Fitting a minibinder to a dioxygenase LigA domain

A tyrosine sits one place from the end of the target chain, offering a broad aromatic ring at the tip of the last helix. The target is an extradiol ring-cleavage dioxygenase LigAB LigA subunit domain-containing protein, and its partner here was a helical minibinder of 92 residues. All the structures and outcomes below were predicted by computer, and none was measured.

Target sequence: MSKLLELMRNLGSDAALAAEYAQDPEAVIRRAGLTGEERRAMLDRDYGAVQRLSGLADGAFATNHIIKAYE

Starting binder: SYEEDLRRLRRAVRRQQRLLDERIEAVERGASPEELRRLADEIGETFRELIRLIRRHPEFLKDGQPRNILRATAIAFGYDPEEVLAPLRALQ

Here is the predicted structure of the unmutated complex.
Amino acid sequence: MSKLLELMRNLGSDAALAAEYAQDPEAVIRRAGLTGEERRAMLDRDYGAVQRLSGLADGAFATNHIIKAYE
Amino acid sequence: SYEEDLRRLRRAVRRQQRLLDERIEAVERGASPEELRRLADEIGETFRELIRLIRRHPEFLKDGQPRNILRATAIAFGYDPEEVLAPLRALQ
């Protein structure tokens, strides 16, 4: 499992990490052991790139419509 | 009732945590596009339920777990978490 996928999993399942991420995302991102490209995407809040780099891009299209629907 | 909705919220948070983990595991083992689509749809349905409960009871967002799982869901699907959380915080 890539370090990016590990971080994404832990943000959903690790309450202490998620709380730290909410207060200081840069610190969490910089110590997660990400590749330079992954770290840049996370720091720049380029979540499309984060999704692609993690390998989660395929199959997400229907969910995007649902999220957009309540805007 | 408030108590029923709070129980539904807690159940939905746990379900979403499991589904997000299952999706990551499915991607890692090379699951079929059909399985990945089903997981994404289940995650979307649970996401909508969380949003509905929080819109009905905006104070639910003060609990860290719903906030954390909404952020994790947004990132997993390529969305900025602020695009999800900011409209909900505006209901406070």

That tyrosine, the target's Tyr70, lay against the binder's second helix, while the binder's first and fourth helices reached the target's N-terminal region. Each variant carried several binder mutations and was compared with the parent sequence, the best design up to that point.

Variant 1. With arginine in place of Glu28, alanine in place of Phe47, lysine in place of Arg48 and asparagine in place of Val84, the binder was expected to bind far less tightly. No reliable complex emerged. Glu28 had rested on the target's Met1 and Leu5, and Phe47 on its Tyr70, a pairing of rings that alanine cannot reproduce.

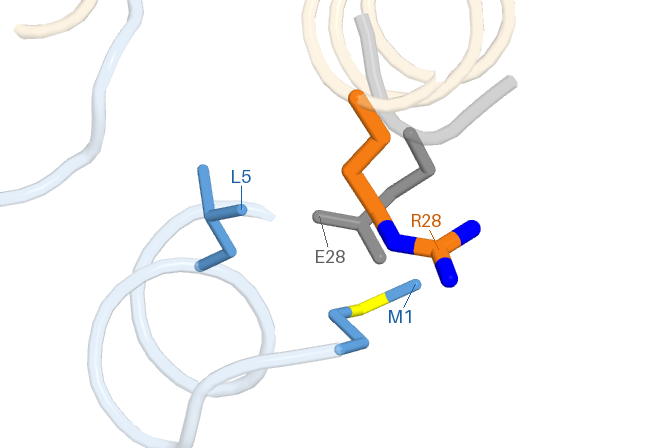
Arginine in place of Glu28 near the target's Met1 and Leu5, with the old side chain gray, the new one orange and target residues blue. Dashes in these pictures mark polar contacts in a single prediction; the description keeps to bonds found in a majority of the models.

Variant 2. Glutamine in place of Glu28, lysine in place of Arg71, leucine in place of Ile75 and arginine in place of Phe77 gave a much weaker predicted hold on the target. The pose became uncertain. Arg71 had lain against the target's Tyr21 and Ala22, and Ile75 against its Met8 and Tyr47; even similar replacements may fit such surfaces differently.

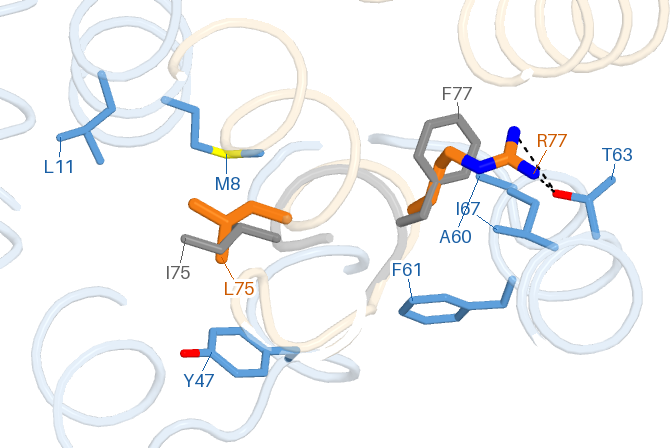
Leucine in place of Ile75 and arginine in place of Phe77, with the target's Met8, Tyr47, Phe61 and Thr63.

Variant 3. With asparagine in place of Asp21 and glutamate in place of both Arg55 and Gly78, predicted affinity fell sharply. The binder found no dependable placement. Neutral asparagine could not keep Asp21's salt bridge to the target's Arg9, and glutamate may have crowded the loop where Gly78 had skimmed the target's Tyr47.

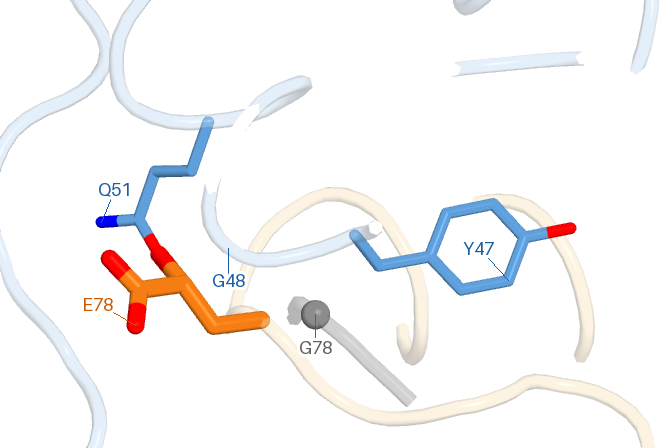
Glutamate in place of Gly78 beside the target's Tyr47, Gly48 and Gln51.

Variant 4. For binding the target, histidine in place of Gln17, serine in place of Glu25 and tryptophan in place of Arg71 were predicted to be highly detrimental. No convincing pose remained. In the parent, Gln17 had hydrogen-bonded to the backbone of the target's Gly12, and Glu25 had paired with its Arg9. Serine lacks the charge and reach for that pairing.

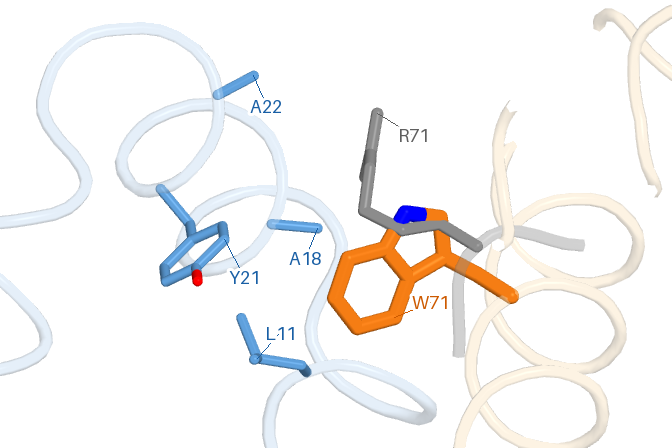
Tryptophan in place of Arg71 near the target's Ala18, Tyr21 and Ala22.

Variant 5. With leucine in place of Phe47, aspartate in place of Ile69, methionine in place of Arg71 and glutamine in place of Tyr79, much looser binding was expected. Leu47 met the target's Ile66 and Ala69 instead of Tyr70, and Asp69 lost isoleucine's contact with the target's Gly12. A new hydrogen bond from Gln79 to the target's Thr63 apparently could not offset the lost nonpolar packing.

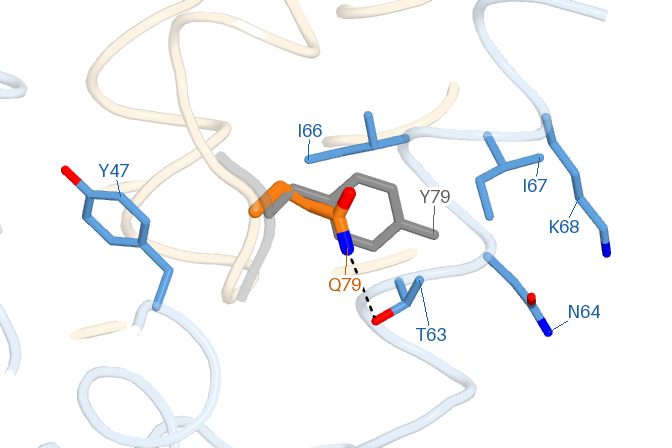
Glutamine in place of Tyr79 with the target's Thr63, Ile66 and Ile67.

Variant 6. Given glycine in place of Gln17, phenylalanine in place of Arg48 and serine in place of Gly78, the binder was predicted to hold the target far more weakly. Its position could not be established. Glycine removed the side chain that had bonded to the target's Gly12, and may also have loosened the first helix.

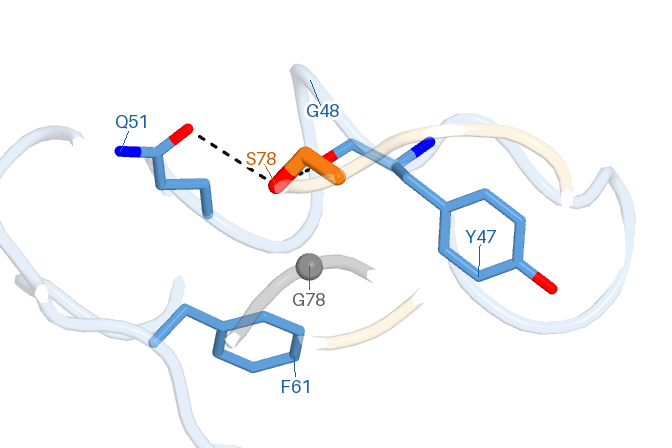
Serine in place of Gly78 near the target's Tyr47, Gly48 and Gln51.

Variant 7. With glutamine in place of Ile51, valine in place of Arg71 and methionine in place of Asp80, computed affinity dropped steeply. There was no trustworthy complex to inspect. The original side chains had touched the target's Tyr70, Tyr21 and Tyr47, respectively, so each mutation risked disturbing the cover over an aromatic ring.

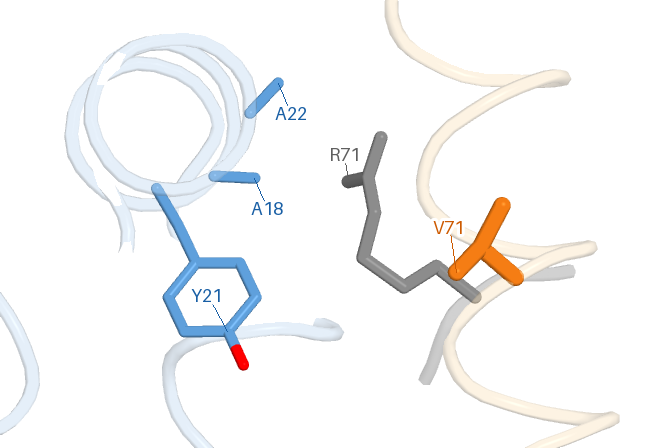
Valine in place of Arg71, laid onto the parent's pose, with the target's Ala18, Tyr21 and Ala22.

Variant 8. Valine in place of both Gln17 and Ile51, with leucine in place of both Ala72 and Ala76, was very harmful to predicted binding. The docking was unresolved. Ala72 had grazed the target's Leu11 and Gly12, and Ala76 its Met8, Gln51 and Leu56, perhaps leaving little room for leucines.

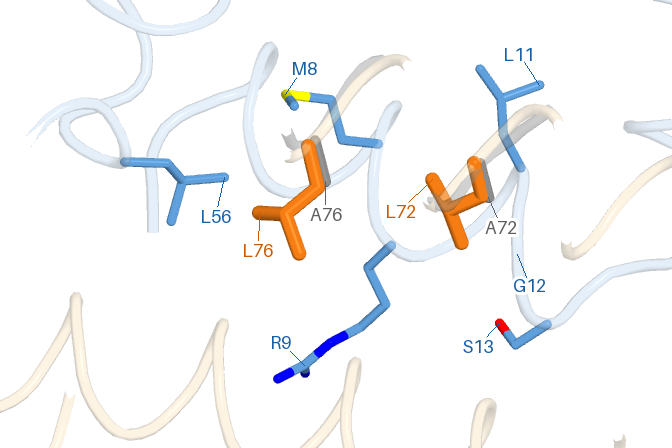
Leucine in place of Ala72 and Ala76, laid onto the parent's pose, with the target's Met8, Leu11, Gly12 and Leu56.

Variant 9. With asparagine in place of both Gln17 and Ala40, tryptophan in place of Arg55 and threonine in place of Tyr79, the binder was expected to bind much less tightly. No pose was credible. The shorter side chains at 17 and 79 may have fallen short of their former target partners, Gly12 and Ile67.

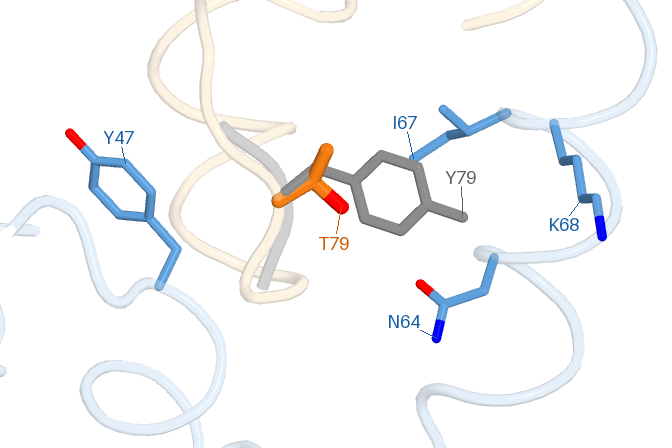
Threonine in place of Tyr79, laid onto the parent's pose, with the target's Tyr47 and Ile67.

Variant 10. Lysine in place of Leu36, serine in place of Ala76 and methionine in place of Tyr79 gave a tighter predicted hold. Met79 settled on the target's Ile66 rather than Ile67, plausibly a good match for a flexible, nonpolar side chain. The backbone of Ser76 hydrogen-bonded to the target's Gln51, and Lys36 only brushed its Asp58. Elsewhere, the binder's Arg48 reached the target's His65, while Ile75 left the target's Met8. All three mutations entered the parent sequence.

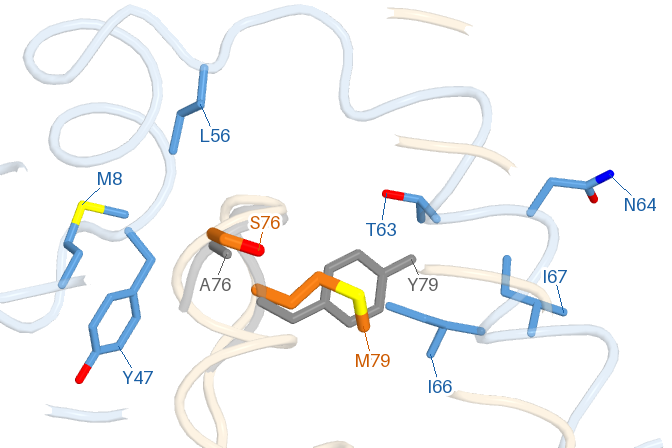
Methionine in place of Tyr79 and serine in place of Ala76, with the target's Met8, Leu56, Ile66 and Ile67.

Variant 11. With glutamate in place of Arg48, lysine in place of Arg55, serine in place of Gln65 and alanine in place of Asn68, predicted affinity rose. Glu48 kept arginine's packing on the target's His65, Lys68 and Ala69 and added a hydrogen bond to His65; its negative charge probably suited the neighboring lysine. Lys55 bonded to the target backbone at Glu71 as well as Ala69. Ser65 and Ala68 made only glancing contacts, and Ile75 regained the target's Met8. This became the parent sequence.

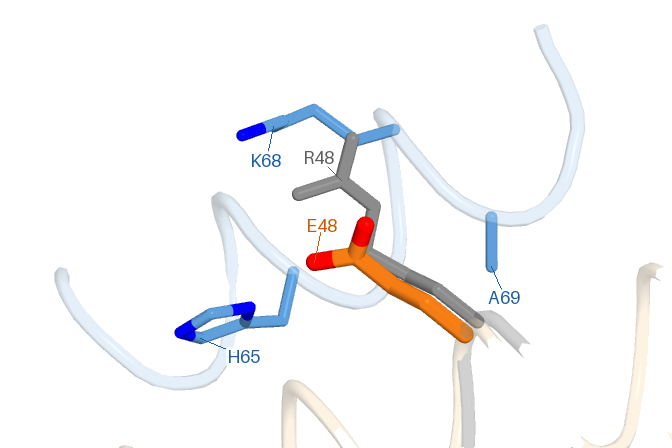
Glutamate in place of Arg48 with the target's His65, Lys68 and Ala69.

Variant 12. As for binding, glutamine in place of Arg23, alanine in place of Ile24 and arginine in place of Pro87 were predicted to be detrimental. Gln23 lost arginine's hydrogen bond to the backbone of the target's Leu56. Ala24 touched the target's Met1 but no longer its Leu5 or Arg9, probably leaving a hollow. Arg87, like proline, lay on the target's Tyr70.

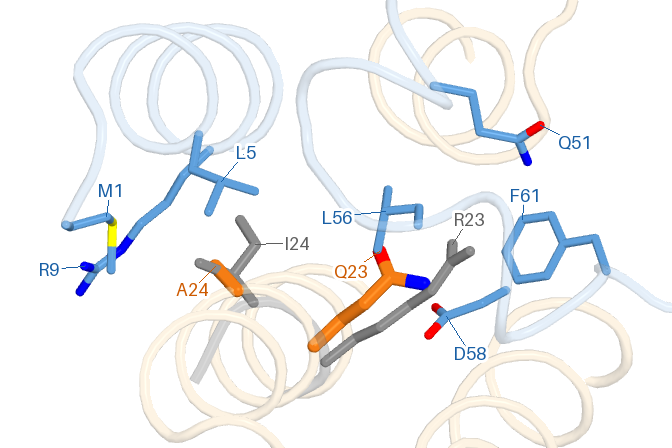
Alanine in place of Ile24 and glutamine in place of Arg23, with the target's Met1, Leu5, Arg9 and Leu56.

Variant 13. With glutamate in place of Arg37, arginine in place of Glu48, valine in place of Ser65 and asparagine in place of Ala68, weaker binding was expected. Residue 37 stayed on the target's Phe61, and Asn68 recovered contact with its Ala18. Arg48 lost the hydrogen bond to the target's His65 and returned positive charge to the area around its Lys68, a likely cost.

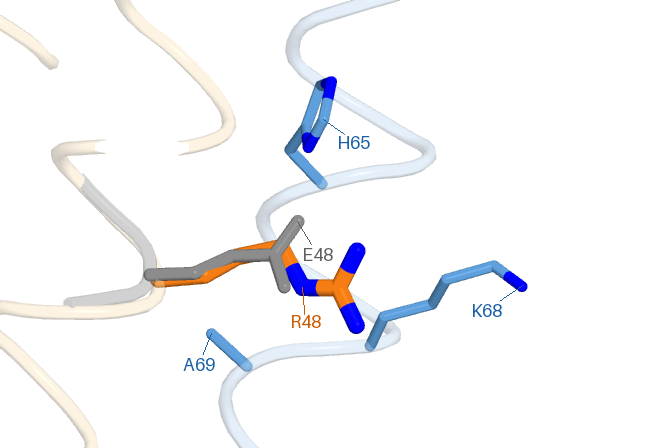
Arginine in place of Glu48 with the target's His65, Lys68 and Ala69.

Variant 14. Given arginine in place of both Val27 and Lys55, leucine in place of Lys36 and glutamate in place of Arg37, the target was predicted to be held more weakly. Residues 36 and 37 lost touch with the target's Asp58 and Phe61. Yet Arg27 and Arg55 added hydrogen bonds to the target backbone at Gly55 and Tyr70, so the contacts only partly explained the result.

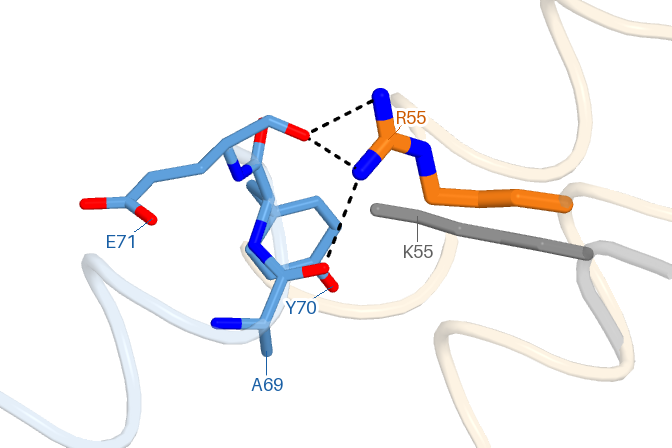
Arginine in place of Lys55 with the target's Ala69, Tyr70 and Glu71.

Variant 15. With alanine in place of both Ile24 and Phe77, and valine in place of Ile51, modelled affinity fell. Val51 kept its partners, but Ala24 again missed the target's Leu5 and Arg9. Ala77 gave up the target's Ile66, and its new backbone hydrogen bonds to the target's Gln51 and Thr63 seemed not to repay the lost bulk.

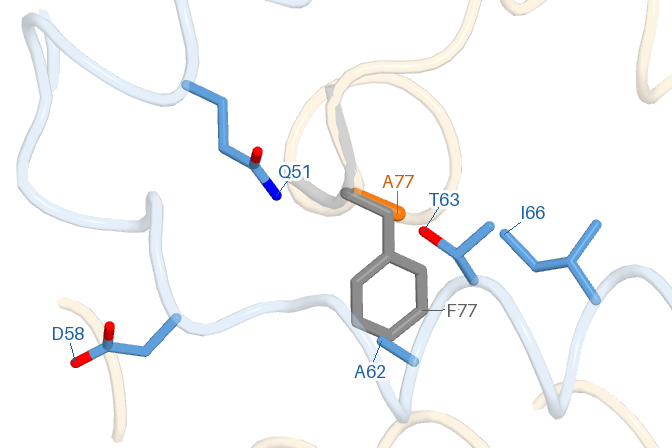
Alanine in place of Phe77 with the target's Gln51, Ala62, Thr63 and Ile66.

Variant 16. Valine in place of Gln17, tyrosine in place of Arg23, arginine in place of Glu45 and leucine in place of Ala72 were highly unfavorable for predicted binding. Hydrogen bonds to the target's Gly12 and Leu56 disappeared, and Arg45 scarcely reached its His65. Leu72 pressed on the target's Met8 and Gly12, possibly wedging the chains apart, since contacts with the target's Tyr21 and Tyr70 were also lost.

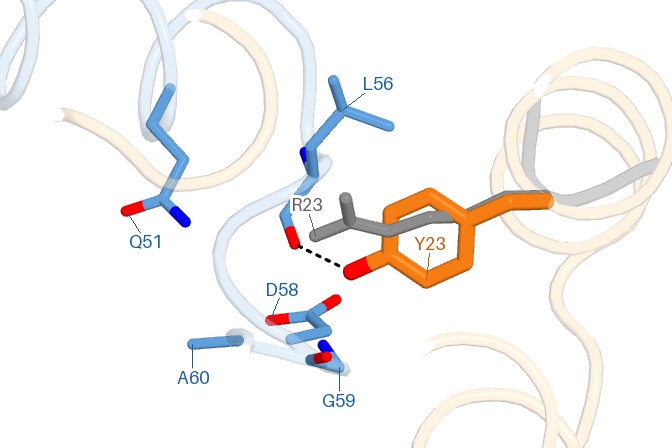
Tyrosine in place of Arg23 near the target's Leu56 and Asp58.

Variant 17. With valine in place of Gln17, tyrosine in place of Arg23, arginine in place of Glu48 and asparagine in place of Ala68, the binder was expected to bind less tightly. Val17 traded the hydrogen bond to the target's Gly12 for contact with its Ser13, and Tyr23 bonded to the target backbone at Ala57 instead of Leu56. Arg48 did hydrogen-bond to the target's His65, but sat close to its Lys68, suggesting that charge mattered more than that bond.

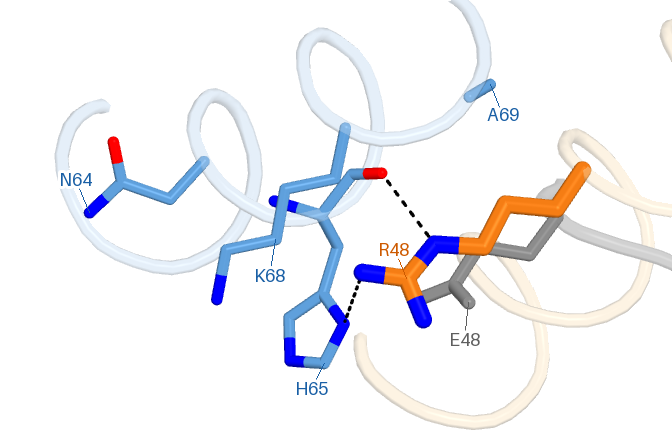
Arginine in place of Glu48 with the target's Asn64, His65, Lys68 and Ala69.

Variant 18. Aspartate in place of Ile24, isoleucine in place of Lys55, tyrosine in place of Ala72 and leucine in place of Gly78 gave a far weaker predicted grip. No clear binding mode survived. Aspartate was presumably ill suited to the target's nonpolar Met1 and Leu5, isoleucine could not supply lysine's hydrogen bonds, and two close-fitting positions gained bulk.

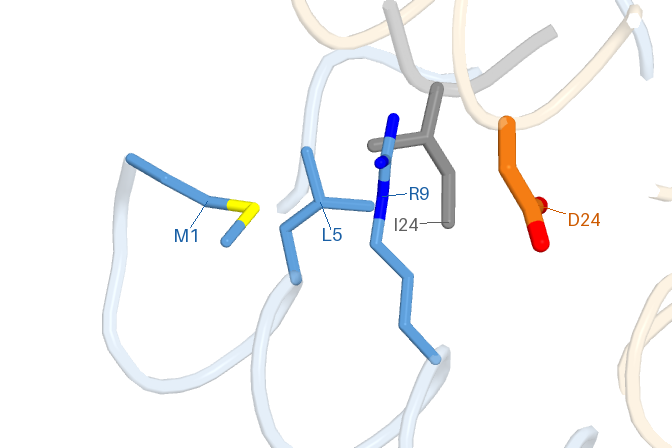
Aspartate in place of Ile24 near the target's Met1, Leu5 and Arg9.

Variant 19. With leucine in place of Phe47, tyrosine in place of Phe77 and threonine in place of Val84, predicted affinity fell sharply. Leu47 lost the target's Ala69 and Tyr70, and Tyr77 lost its Ile66, although Thr84 kept a backbone hydrogen bond to that same Tyr70. The binder's Asp80 also parted from the target's Arg45, suggesting that modest changes had shifted the wider fit.

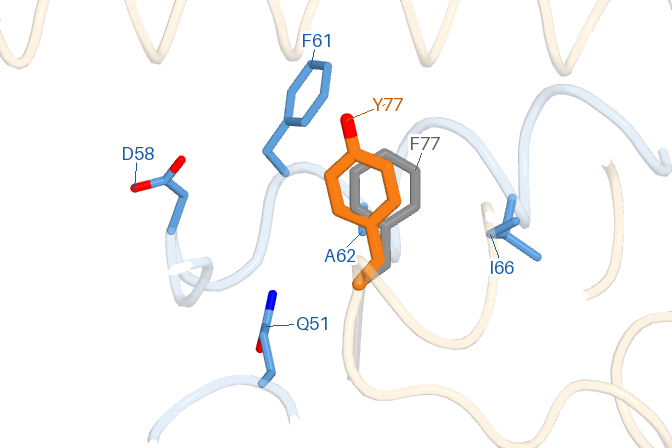
Tyrosine in place of Phe77 with the target's Phe61, Ala62 and Ile66.

The best design was variant 11, with a confidently modelled interface and tighter predicted binding than the start. It carried Lys36, Ser76 and Met79 from variant 10, plus Glu48, Lys55, Ser65 and Ala68.

Final binder: SYEEDLRRLRRAVRRQQRLLDERIEAVERGASPEEKRRLADEIGETFEELIRLIKRHPEFLKDGSPRAILRATAISFGMDPEEVLAPLRALQ

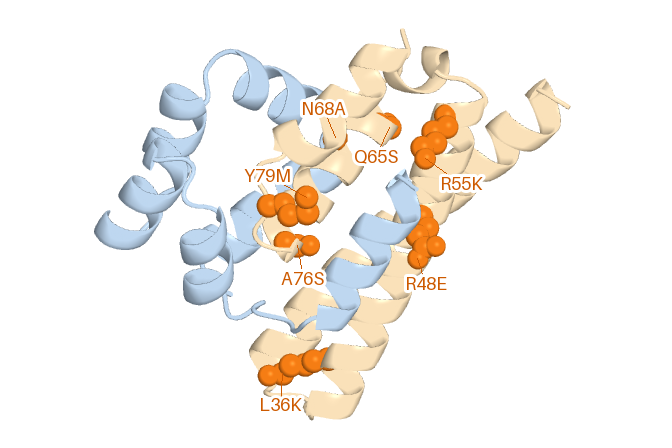
The final complex, target pale blue and binder pale orange, with side chains that differ from the start as orange spheres.

No mutation was tested alone, so these lessons rest on recurring patterns. The predictions favored nonpolar cover for the target's last helix: binder Phe47 and Ile51 on Tyr70, and Phe77 and Met79 on Ile66. On that same helix, they favored glutamate at binder position 48 beside the target's His65 and Lys68, and lysine at 55 to bond to the terminal backbone.

Across the rest of the site, the favored binder kept Ile24 on the target's Met1 and Leu5, Ile75 on its Met8 and Tyr47, and the long Arg71 on its Tyr21. Binder Asp21 and Asp80 met the target's Arg9 and Arg45 with opposite charges, while Gln17 and Arg23 bonded to the target backbone at Gly12 and Leu56.

The predictions argued against shrinking binder residues 24, 47 or 77, enlarging Ala72 or Gly78, and returning positive charge to position 48. They favored preserving that snug packing over trading it for extra hydrogen bonds.